Client: The target is a PadR N-terminal domain-containing transcription regulator from Bacteroidota.

Target sequence: MSTKNYETELLTAWEETYKKGQLSFWMLLSINSQSRYVEEIQDSIKELTNGYIDCEHQSIYRSLRKFHKLEIVDFELKPGQKGPDRKYYFLTKLGKKLLQEFTARNINIFYDKKIKNLLKEITS

Starting minibinder: SEEEKKRKRALLEELVRQATALFEKMKAKGPGKASPEEREELKKLLVQAGEVAKELGLNVDEQFVDYAANADKMEFDDEDFEDLVEILKRTLKQ

Structure prediction before any mutation:
């Protein structure tokens, strides 16, 4: 295995851990503006992350179940025209509030001048 | 016919019972321990349950259809299977 292949494998392993930790944020973001059923949530996450996160339906269903139990998300069951009934998920009022607070504490920190300067130093 | 519907409802209930028994057997082995043959059999039972529900004119949830179609490739936890059984029970009440 070449040195470059090894370094790529190391970065990929790191990125896989990072992506797993961020799935819930991207999922909740995907339903912030409109309700979506699971395939639309999957497509939205993939689009929002430029293909970086391409999760399986099972991961999304499990996450939705967790957040539904916490009353962060809810759904409306709509009859399928030619297929099965679909759950259209949306953020509750609590969910919108918590997504806003999470974003301010965990995402907006990267817009901080101090953090930007540190990041520029790494990429210079 | 009404007789055909009654027979199909009984079949759906039996398929739920068989799927539940198989899942409990697979769960007792521990995570990742179920054989490929057990996973394939669970998939067959769930897919057949969905087919019988369709033949009765009943609607099953998209989550059920998705999980059933992929049951041989997924590792179900208790809550996954509870979701599937709940969907089928709700379908039987239609």
């Amino acid at each position: 295995m070449s040195t470059k292949n090894y370094e790529t494998e190391l970065l990929t392993a790191w990125e896989e851990t990072y992506k797993k930790g961020q799935l819930s944020f991207w999922m909740l973001l995907s339903i912030n503006s409109q309700s979506r059923y699971v395939e639309e949530i999957q497509d939205s996450i993939k689009e929002l992350t430029n293909g970086y996160i391409d999760c399986e339906h099972q991961s999304i269903y499990r996450s939705l179940r967790k957040f539904h139990k916490l009353e962060i998300v809810d759904f409306e069951l709509k009859p399928g025209q030619k297929g099965p009934d679909r759950k259209y998920y949306f953020l509750t009022k609590l969910g919108k509030k918590l997504l806003q607070e999470f974003t301010a504490r965990n995402i907006n920190i990267f817009y901080d001048k101090k953090i930007k300067n540190l990041l520029k130093e790494i990429t210079s | 016919s009404e007789e055909e519907k009654k027979r199909k409802r009984a079949l759906l209930e039996e398929l739920v019972r068989q799927a539940t028994a198989l899942f409990e057997k697979m769960k007792a082995k521990g995570p990742g321990k179920a054989s490929p043959e057990e996973r394939e059999e669970l998939k067959k039972l769930l897919v057949q349950a969905g087919e019988v529900a369709k033949e009765l004119g009943l609607n099953v949830d998209e989550q059920f259809v998705d999980y059933a179609a992929n049951a041989d490739k997924m590792e179900f936890d208790d809550e996954d299977f509870e979701d599937l059984v709940e969907i089928l029970k709700r379908t039987l009440k239609q």

Consultant: Every structure here is computed rather than measured, as is every verdict on whether an edit strengthens, weakens or maintains binding.

Client: The first mutant changes phenylalanine 76 to isoleucine and glutamate 79 to threonine. Loop residue Phe76 grazes the target's Gln58 and Arg62, while Glu79, in helix 4, forms salt bridges with its Arg65 and Lys69.

Consultant: It ranks worse than the starting design, which remains the parent. Ile76 stays marginal, and Thr79 hydrogen-bonds to Arg65 but loses the salt bridges. That basic patch probably prefers a negative charge.

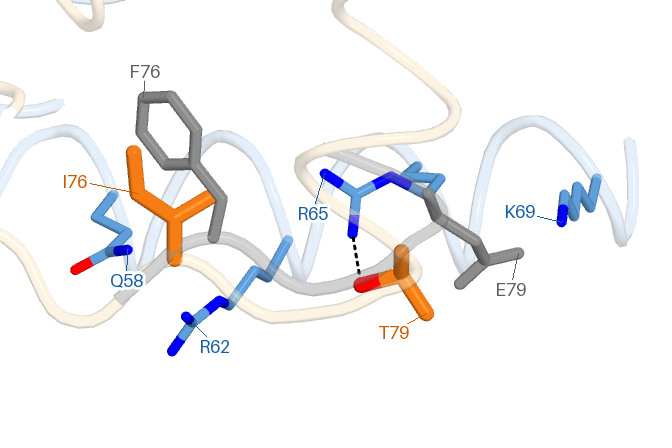
Glutamate 79 to threonine and phenylalanine 76 to isoleucine, with old side chains gray, new ones orange, and target Gln58, Arg62, Arg65 and Lys69 blue. Each close-up shows one of several predicted models, with close polar atoms joined by dashes; the discussion ignores those that don't recur across predictions.

Client: What about glutamate 79 to aspartate, with aspartate 61 to glutamine? Asp61, in a loop, pairs with the target's Lys87.

Consultant: The modelled interface deteriorates. Asp79 keeps the salt bridge to Lys69 but not to Arg65, and neutral Gln61 only skims the target. Shorter reach at 79 or lost charge at 61 could be responsible.

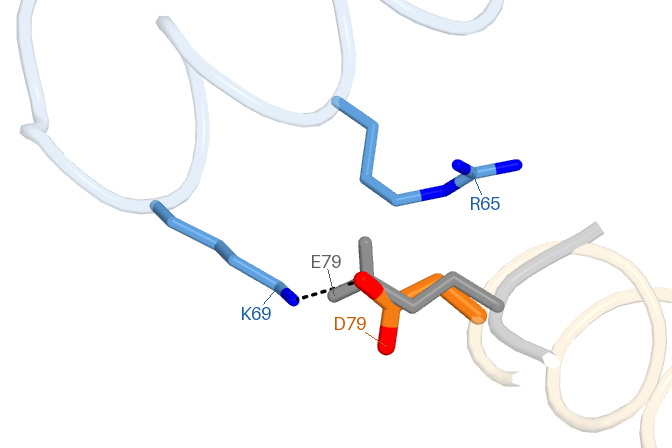
Glutamate 79 to aspartate, near target Arg65 and Lys69.

Client: Next are glutamate 62 to lysine and aspartate 80 to glutamate. Glu62, in helix 3, contacts the target's Tyr37, Pro84 and Asp85 and pairs with Arg86, though it lies near acidic Glu39. Asp80, in helix 4, bonds to the target's Gln58, Arg62 and Arg65.

Consultant: The pair is predicted to be very harmful, leaving no reliable binding arrangement. Lysine may be repelled by Arg86, but the edits cannot be separated here.

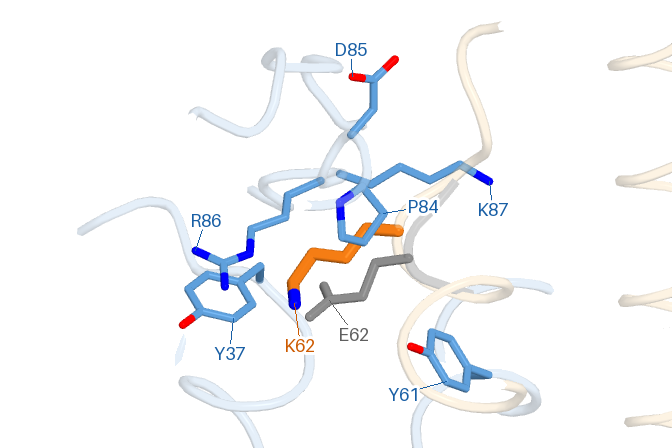
Glutamate 62 to lysine, overlaid on the parent's pose near target Tyr37, Pro84, Asp85 and Arg86.

Client: And glutamate 62 to glutamine, with methionine 74 to isoleucine? Loop residue Met74 rests against the target's Gln58.

Consultant: This ranks better and becomes the parent. Ile74 keeps that contact, while Gln62 just brushes the target's Tyr61 and Pro84. Removing a charge near Glu39 might help, but the Arg86 salt bridge goes too, so the contacts don't readily explain the gain.

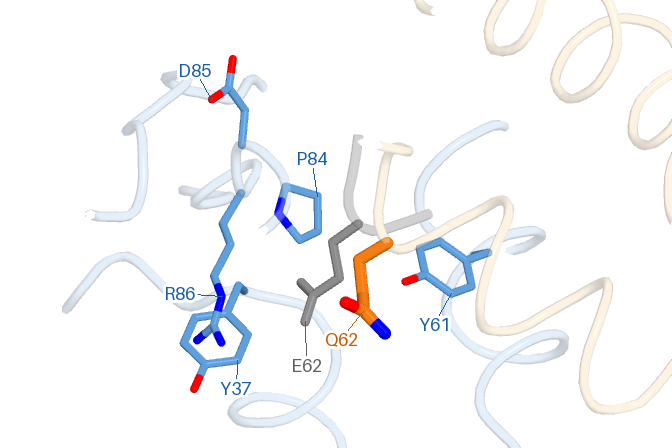
Glutamate 62 to glutamine, near target Tyr37, Tyr61, Pro84 and Arg86.

Client: Now valine 60 to proline and tyrosine 67 to glutamate. Loop residue Val60 grazes the target's Pro84, and Tyr67, in helix 3, lies against its Gln58 and Tyr61.

Consultant: The mutant ranks far worse and cannot be placed with confidence. Glutamate lacks the ring's broad packing surface, and proline may also distort the loop.

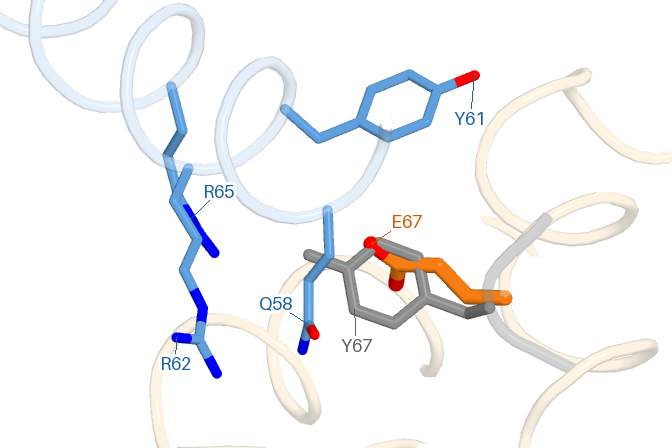
Tyrosine 67 to glutamate, near target Gln58, Tyr61, Arg62 and Arg65.

Client: What of tyrosine 67 to glutamine, with isoleucine 74 to phenylalanine? Both old residues touch the target's Gln58.

Consultant: The modelled interface deteriorates sharply, with no dependable pose. A neutral replacement also fares badly at 67, suggesting the ring matters, though bulky Phe74 could contribute.

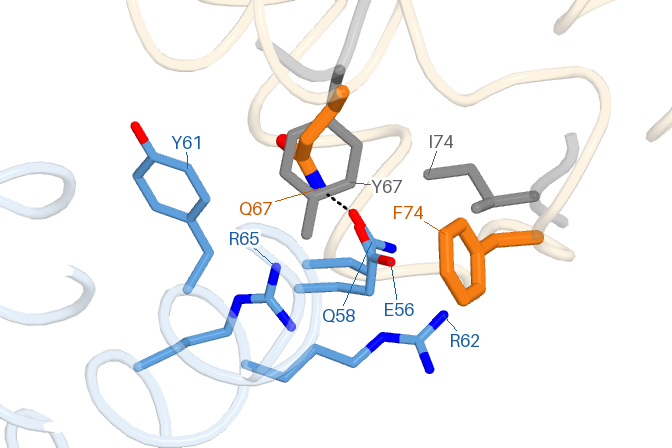
Tyrosine 67 to glutamine and isoleucine 74 to phenylalanine, near target Gln58, Tyr61 and Arg62.

Client: Take glutamine 63 to leucine and aspartate 66 to leucine, both in helix 3. Gln63 leans on the target's Tyr61, and Asp66 hydrogen-bonds to its His57 and Tyr61.

Consultant: These are predicted to be very harmful, and the binder's placement becomes uncertain. Leucine side chains cannot hydrogen-bond, so they probably leave polar target groups without partners.

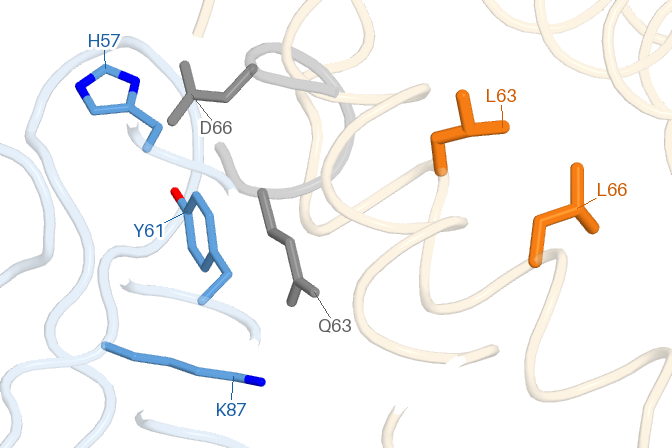
Glutamine 63 to leucine and aspartate 66 to leucine, overlaid on the parent's pose near target His57, Tyr61 and Lys87.

Client: Then glutamine 62 to glycine and glutamate 75 to isoleucine? Gln62 has only light contacts, and the backbone of loop residue Glu75 hydrogen-bonds to the target's Arg62.

Consultant: That ranks far worse, without a trustworthy pose. Glycine may loosen helix 3, and branched isoleucine could reshape the loop or remove useful charge, but the old contacts alone don't explain so large a drop.

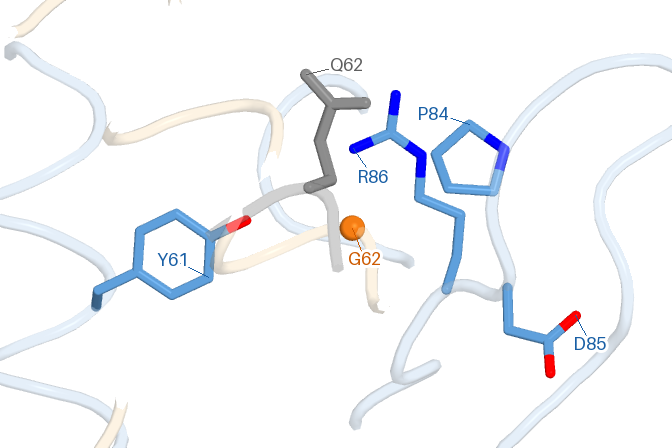
Glutamine 62 to glycine, near target Tyr61, Pro84, Asp85 and Arg86.

Client: How about aspartate 61 to glutamate and glutamine 63 to glutamate? In this parent, Asp61 hardly reaches the target's Lys87, and Gln63 rests on its Tyr61.

Consultant: The modelled interface improves, and both edits carry forward. Glu61 reaches the target's Leu77, while Glu63 keeps the Tyr61 contact and adds salt bridges to Arg65 and Lys87. The binder's Asn59 also gains hydrogen bonds to Asp85, and its Gln62 settles against Pro84. An acid between basic residues plausibly helps, though neither edit is isolated.

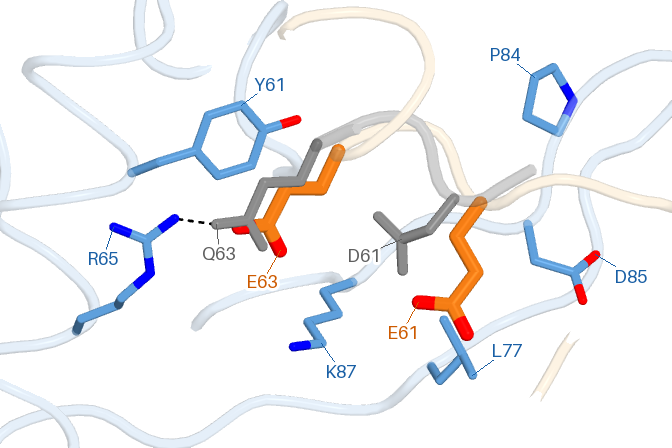
Glutamine 63 to glutamate and aspartate 61 to glutamate, near target Tyr61, Arg65, Leu77 and Lys87.

Client: Next, glutamate 61 to isoleucine and glutamate 79 to glutamine. Glu61 touches the target's Leu77, and Glu79 now pairs only with its Lys69.

Consultant: The pair is predicted to be harmful. Ile61 contacts Leu77 and Asp85, but Gln79 offers Lys69 only a hydrogen bond, and the binder's Gln62 loses one to Arg86. The added packing apparently cannot make up for the lost charges.

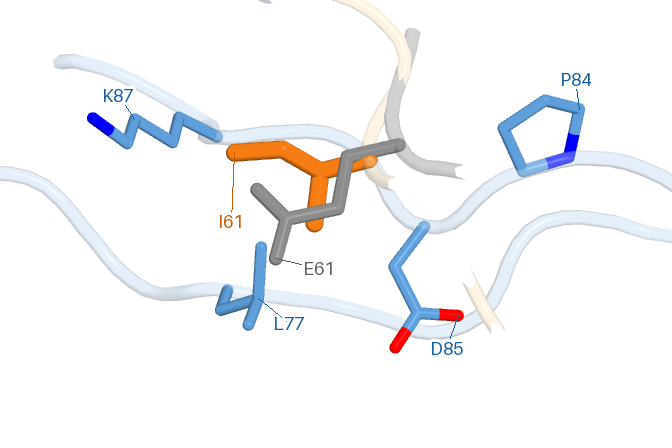
Glutamate 61 to isoleucine, near target Leu77, Pro84, Asp85 and Lys87.

Client: And glutamate 63 to phenylalanine, with glutamate 79 to valine? Between them, the old residues pair with the target's Arg65, Lys87 and Lys69.

Consultant: The mutant ranks far worse, and no convincing complex emerges. Hydrophobic side chains probably leave those positive charges uncompensated.

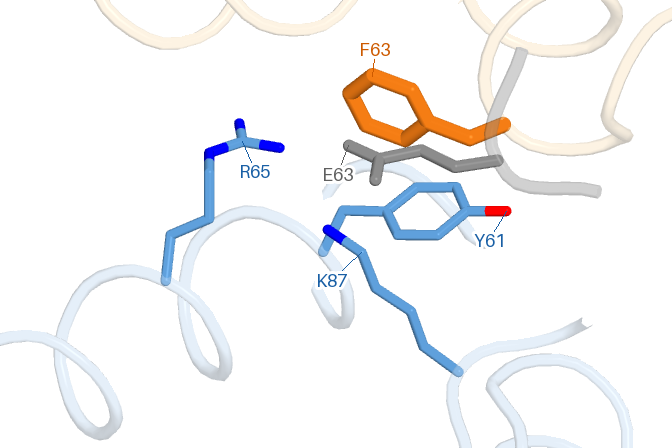
Glutamate 63 to phenylalanine, near target Tyr61, Arg65 and Lys87.

Client: Consider glutamine 62 to phenylalanine and tyrosine 67 to phenylalanine. Gln62 sits against the target's Pro84, hydrogen-bonding to Arg86 and, backbone to backbone, Asp85. Tyr67 touches its Gln58 and Tyr61, and here hydrogen-bonds to Arg65.

Consultant: The modelled interface deteriorates. Both new rings keep the packing, and the backbone bond survives, but the hydrogen bonds to Arg86 and Arg65 disappear. Polar tips seem useful at one or both positions.

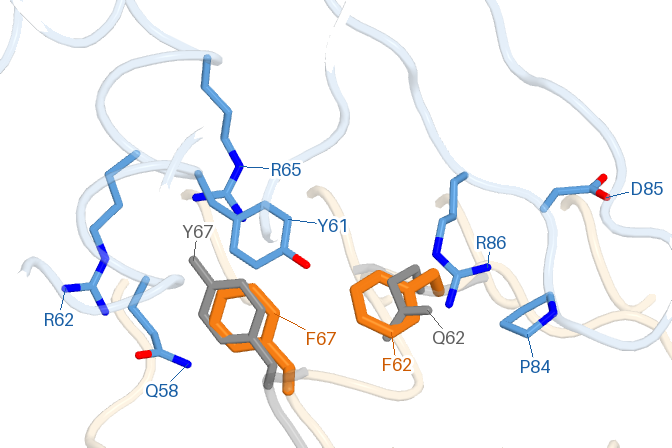
Glutamine 62 to phenylalanine and tyrosine 67 to phenylalanine, near target Gln58, Tyr61, Arg65, Pro84 and Arg86.

Client: What about aspartate 80 to glutamate and aspartate 83 to glutamate, in helix 4? Both old residues pair with the target's Arg65, and Asp80 also with its Arg62.

Consultant: These are predicted to be helpful, giving a new parent. Glu80 lies along Arg62, keeps that salt bridge and hydrogen-bonds to Gln58, while Glu83 switches to Lys87. The binder's Glu75 backbone also bonds to Gln58. Longer acids may spread the charge more effectively. Glu80 also appeared alongside Lys62, which makes lysine the likelier cause of that earlier drop.

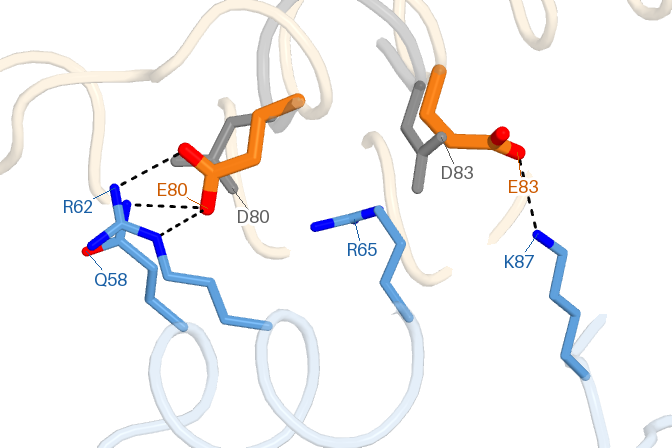
Aspartate 80 to glutamate and aspartate 83 to glutamate, near target Gln58, Arg62, Arg65 and Lys87.

Client: Now asparagine 59 to threonine and glutamate 75 to arginine. Loop residue Asn59 nestles against the target's Pro84 and hydrogen-bonds to Asp85. Glu75's backbone bonds to its Gln58 and Arg62.

Consultant: That ranks far worse. Thr59 keeps the packing without the hydrogen bonds, and Arg75 merely skims Arg62. Both loops lose polar anchors, and the new positive charge probably suits this basic surface poorly.

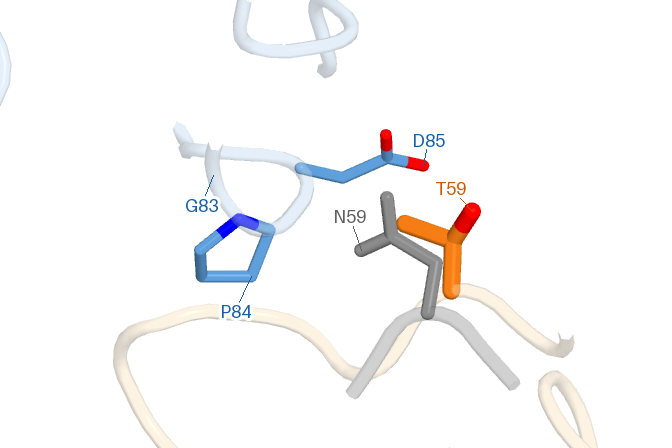
Asparagine 59 to threonine, near target Gly83, Pro84 and Asp85.

Client: And asparagine 59 to leucine, with aspartate 77 to glutamate? Loop residue Asp77 forms a salt bridge with the target's Arg62.

Consultant: The modelled interface deteriorates greatly. Leu59 only grazes the target's Gly83 and Pro84, and Glu77 touches Arg62 without the salt bridge. Both replacements at 59 lose the Asp85 bonds, suggesting the amide matters, although each comes with another edit.

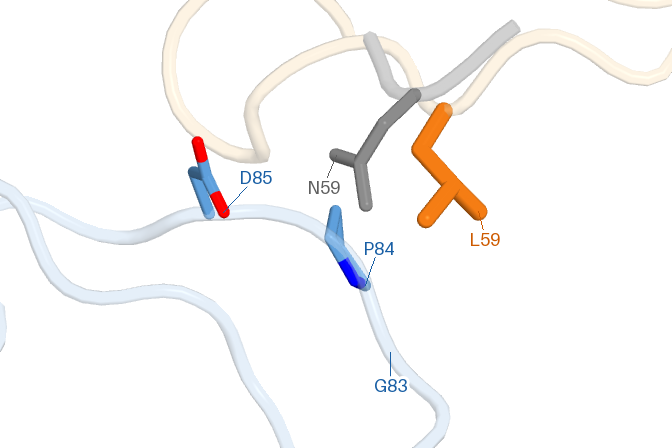
Asparagine 59 to leucine, near target Gly83, Pro84 and Asp85.

Client: How do isoleucine 74 to leucine and glutamate 83 to aspartate fare? Ile74 touches the target's Gln58, and Glu83 pairs with its Lys87.

Consultant: They are predicted to be harmless, ranking about level, so the parent stays. Leu74 keeps the contact and Asp83 returns to Arg65. Either acid apparently finds a partner, hinting that Glu80 mattered more in the earlier gain.

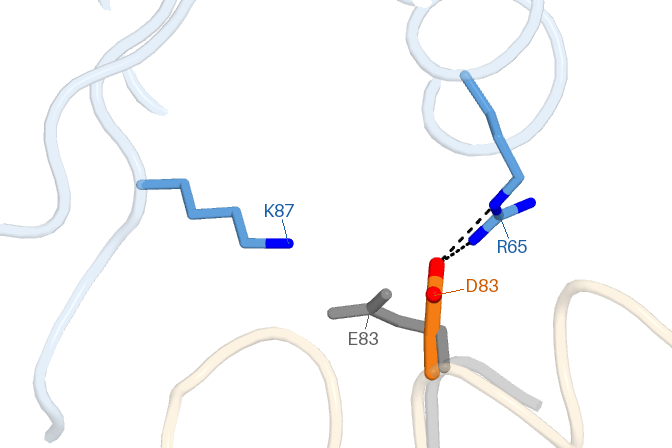
Glutamate 83 to aspartate, near target Arg65 and Lys87.

Client: What of glutamate 63 to lysine and aspartate 77 to asparagine? The old residues pair with the target's Arg65, Lys87 and Arg62.

Consultant: The mutant ranks far worse, with no credible placement. Lysine would put a positive charge between basic residues, while asparagine removes the charge facing Arg62. Either could contribute.

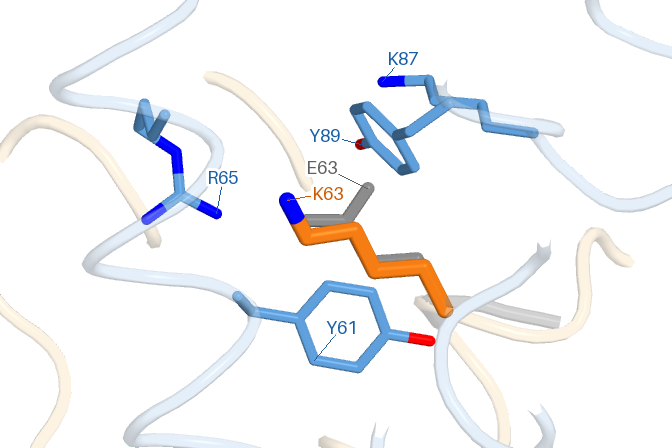
Glutamate 63 to lysine, overlaid on the parent's pose near target Tyr61, Arg65 and Lys87.

Client: Which design is best overall?

Consultant: The parent carrying Glu61, Gln62, Glu63, Ile74, Glu80 and Glu83. It ranks far better than the start, and its interface is confidently predicted.

Its sequence is: SEEEKKRKRALLEELVRQATALFEKMKAKGPGKASPEEREELKKLLVQAGEVAKELGLNVEQEFVDYAANADKIEFDDEEFEELVEILKRTLKQ

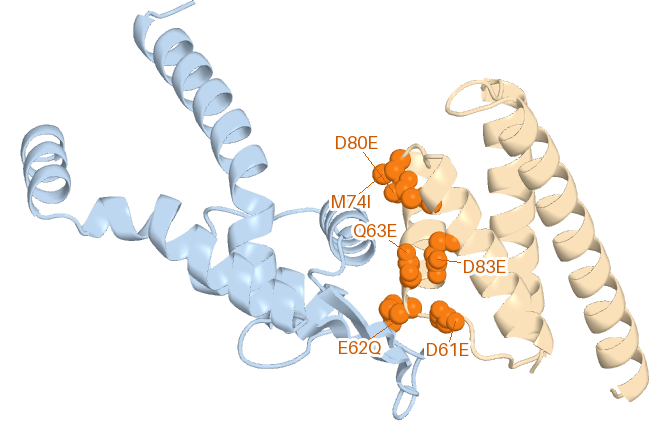
The final complex, with the target pale blue, the binder pale orange, and side chains that differ from the start as orange spheres.

Client: What does this target want from a binder?

Consultant: The predictions favor acids facing the target's Arg62, Arg65, Lys69 and Lys87: glutamate at binder positions 63, 79 and 80, aspartate at 77, and either at 83. Length seems to matter along with charge.

Around the target's His57, Gln58 and Tyr61, they favor polar Asp66, aromatic Tyr67 and an aliphatic residue at 74, with Glu75 offering backbone hydrogen bonds. Along its Pro84 to Arg86 stretch, they favor the amides of Asn59 and Gln62, with Glu61 reaching Leu77 nearby.

They disfavor positive charges at binder positions 62, 63 and 75, losing the ring at 67, and trading hydrogen-bonding or acidic side chains for hydrophobic ones. Because every edit comes paired, these preferences for individual positions remain inferences.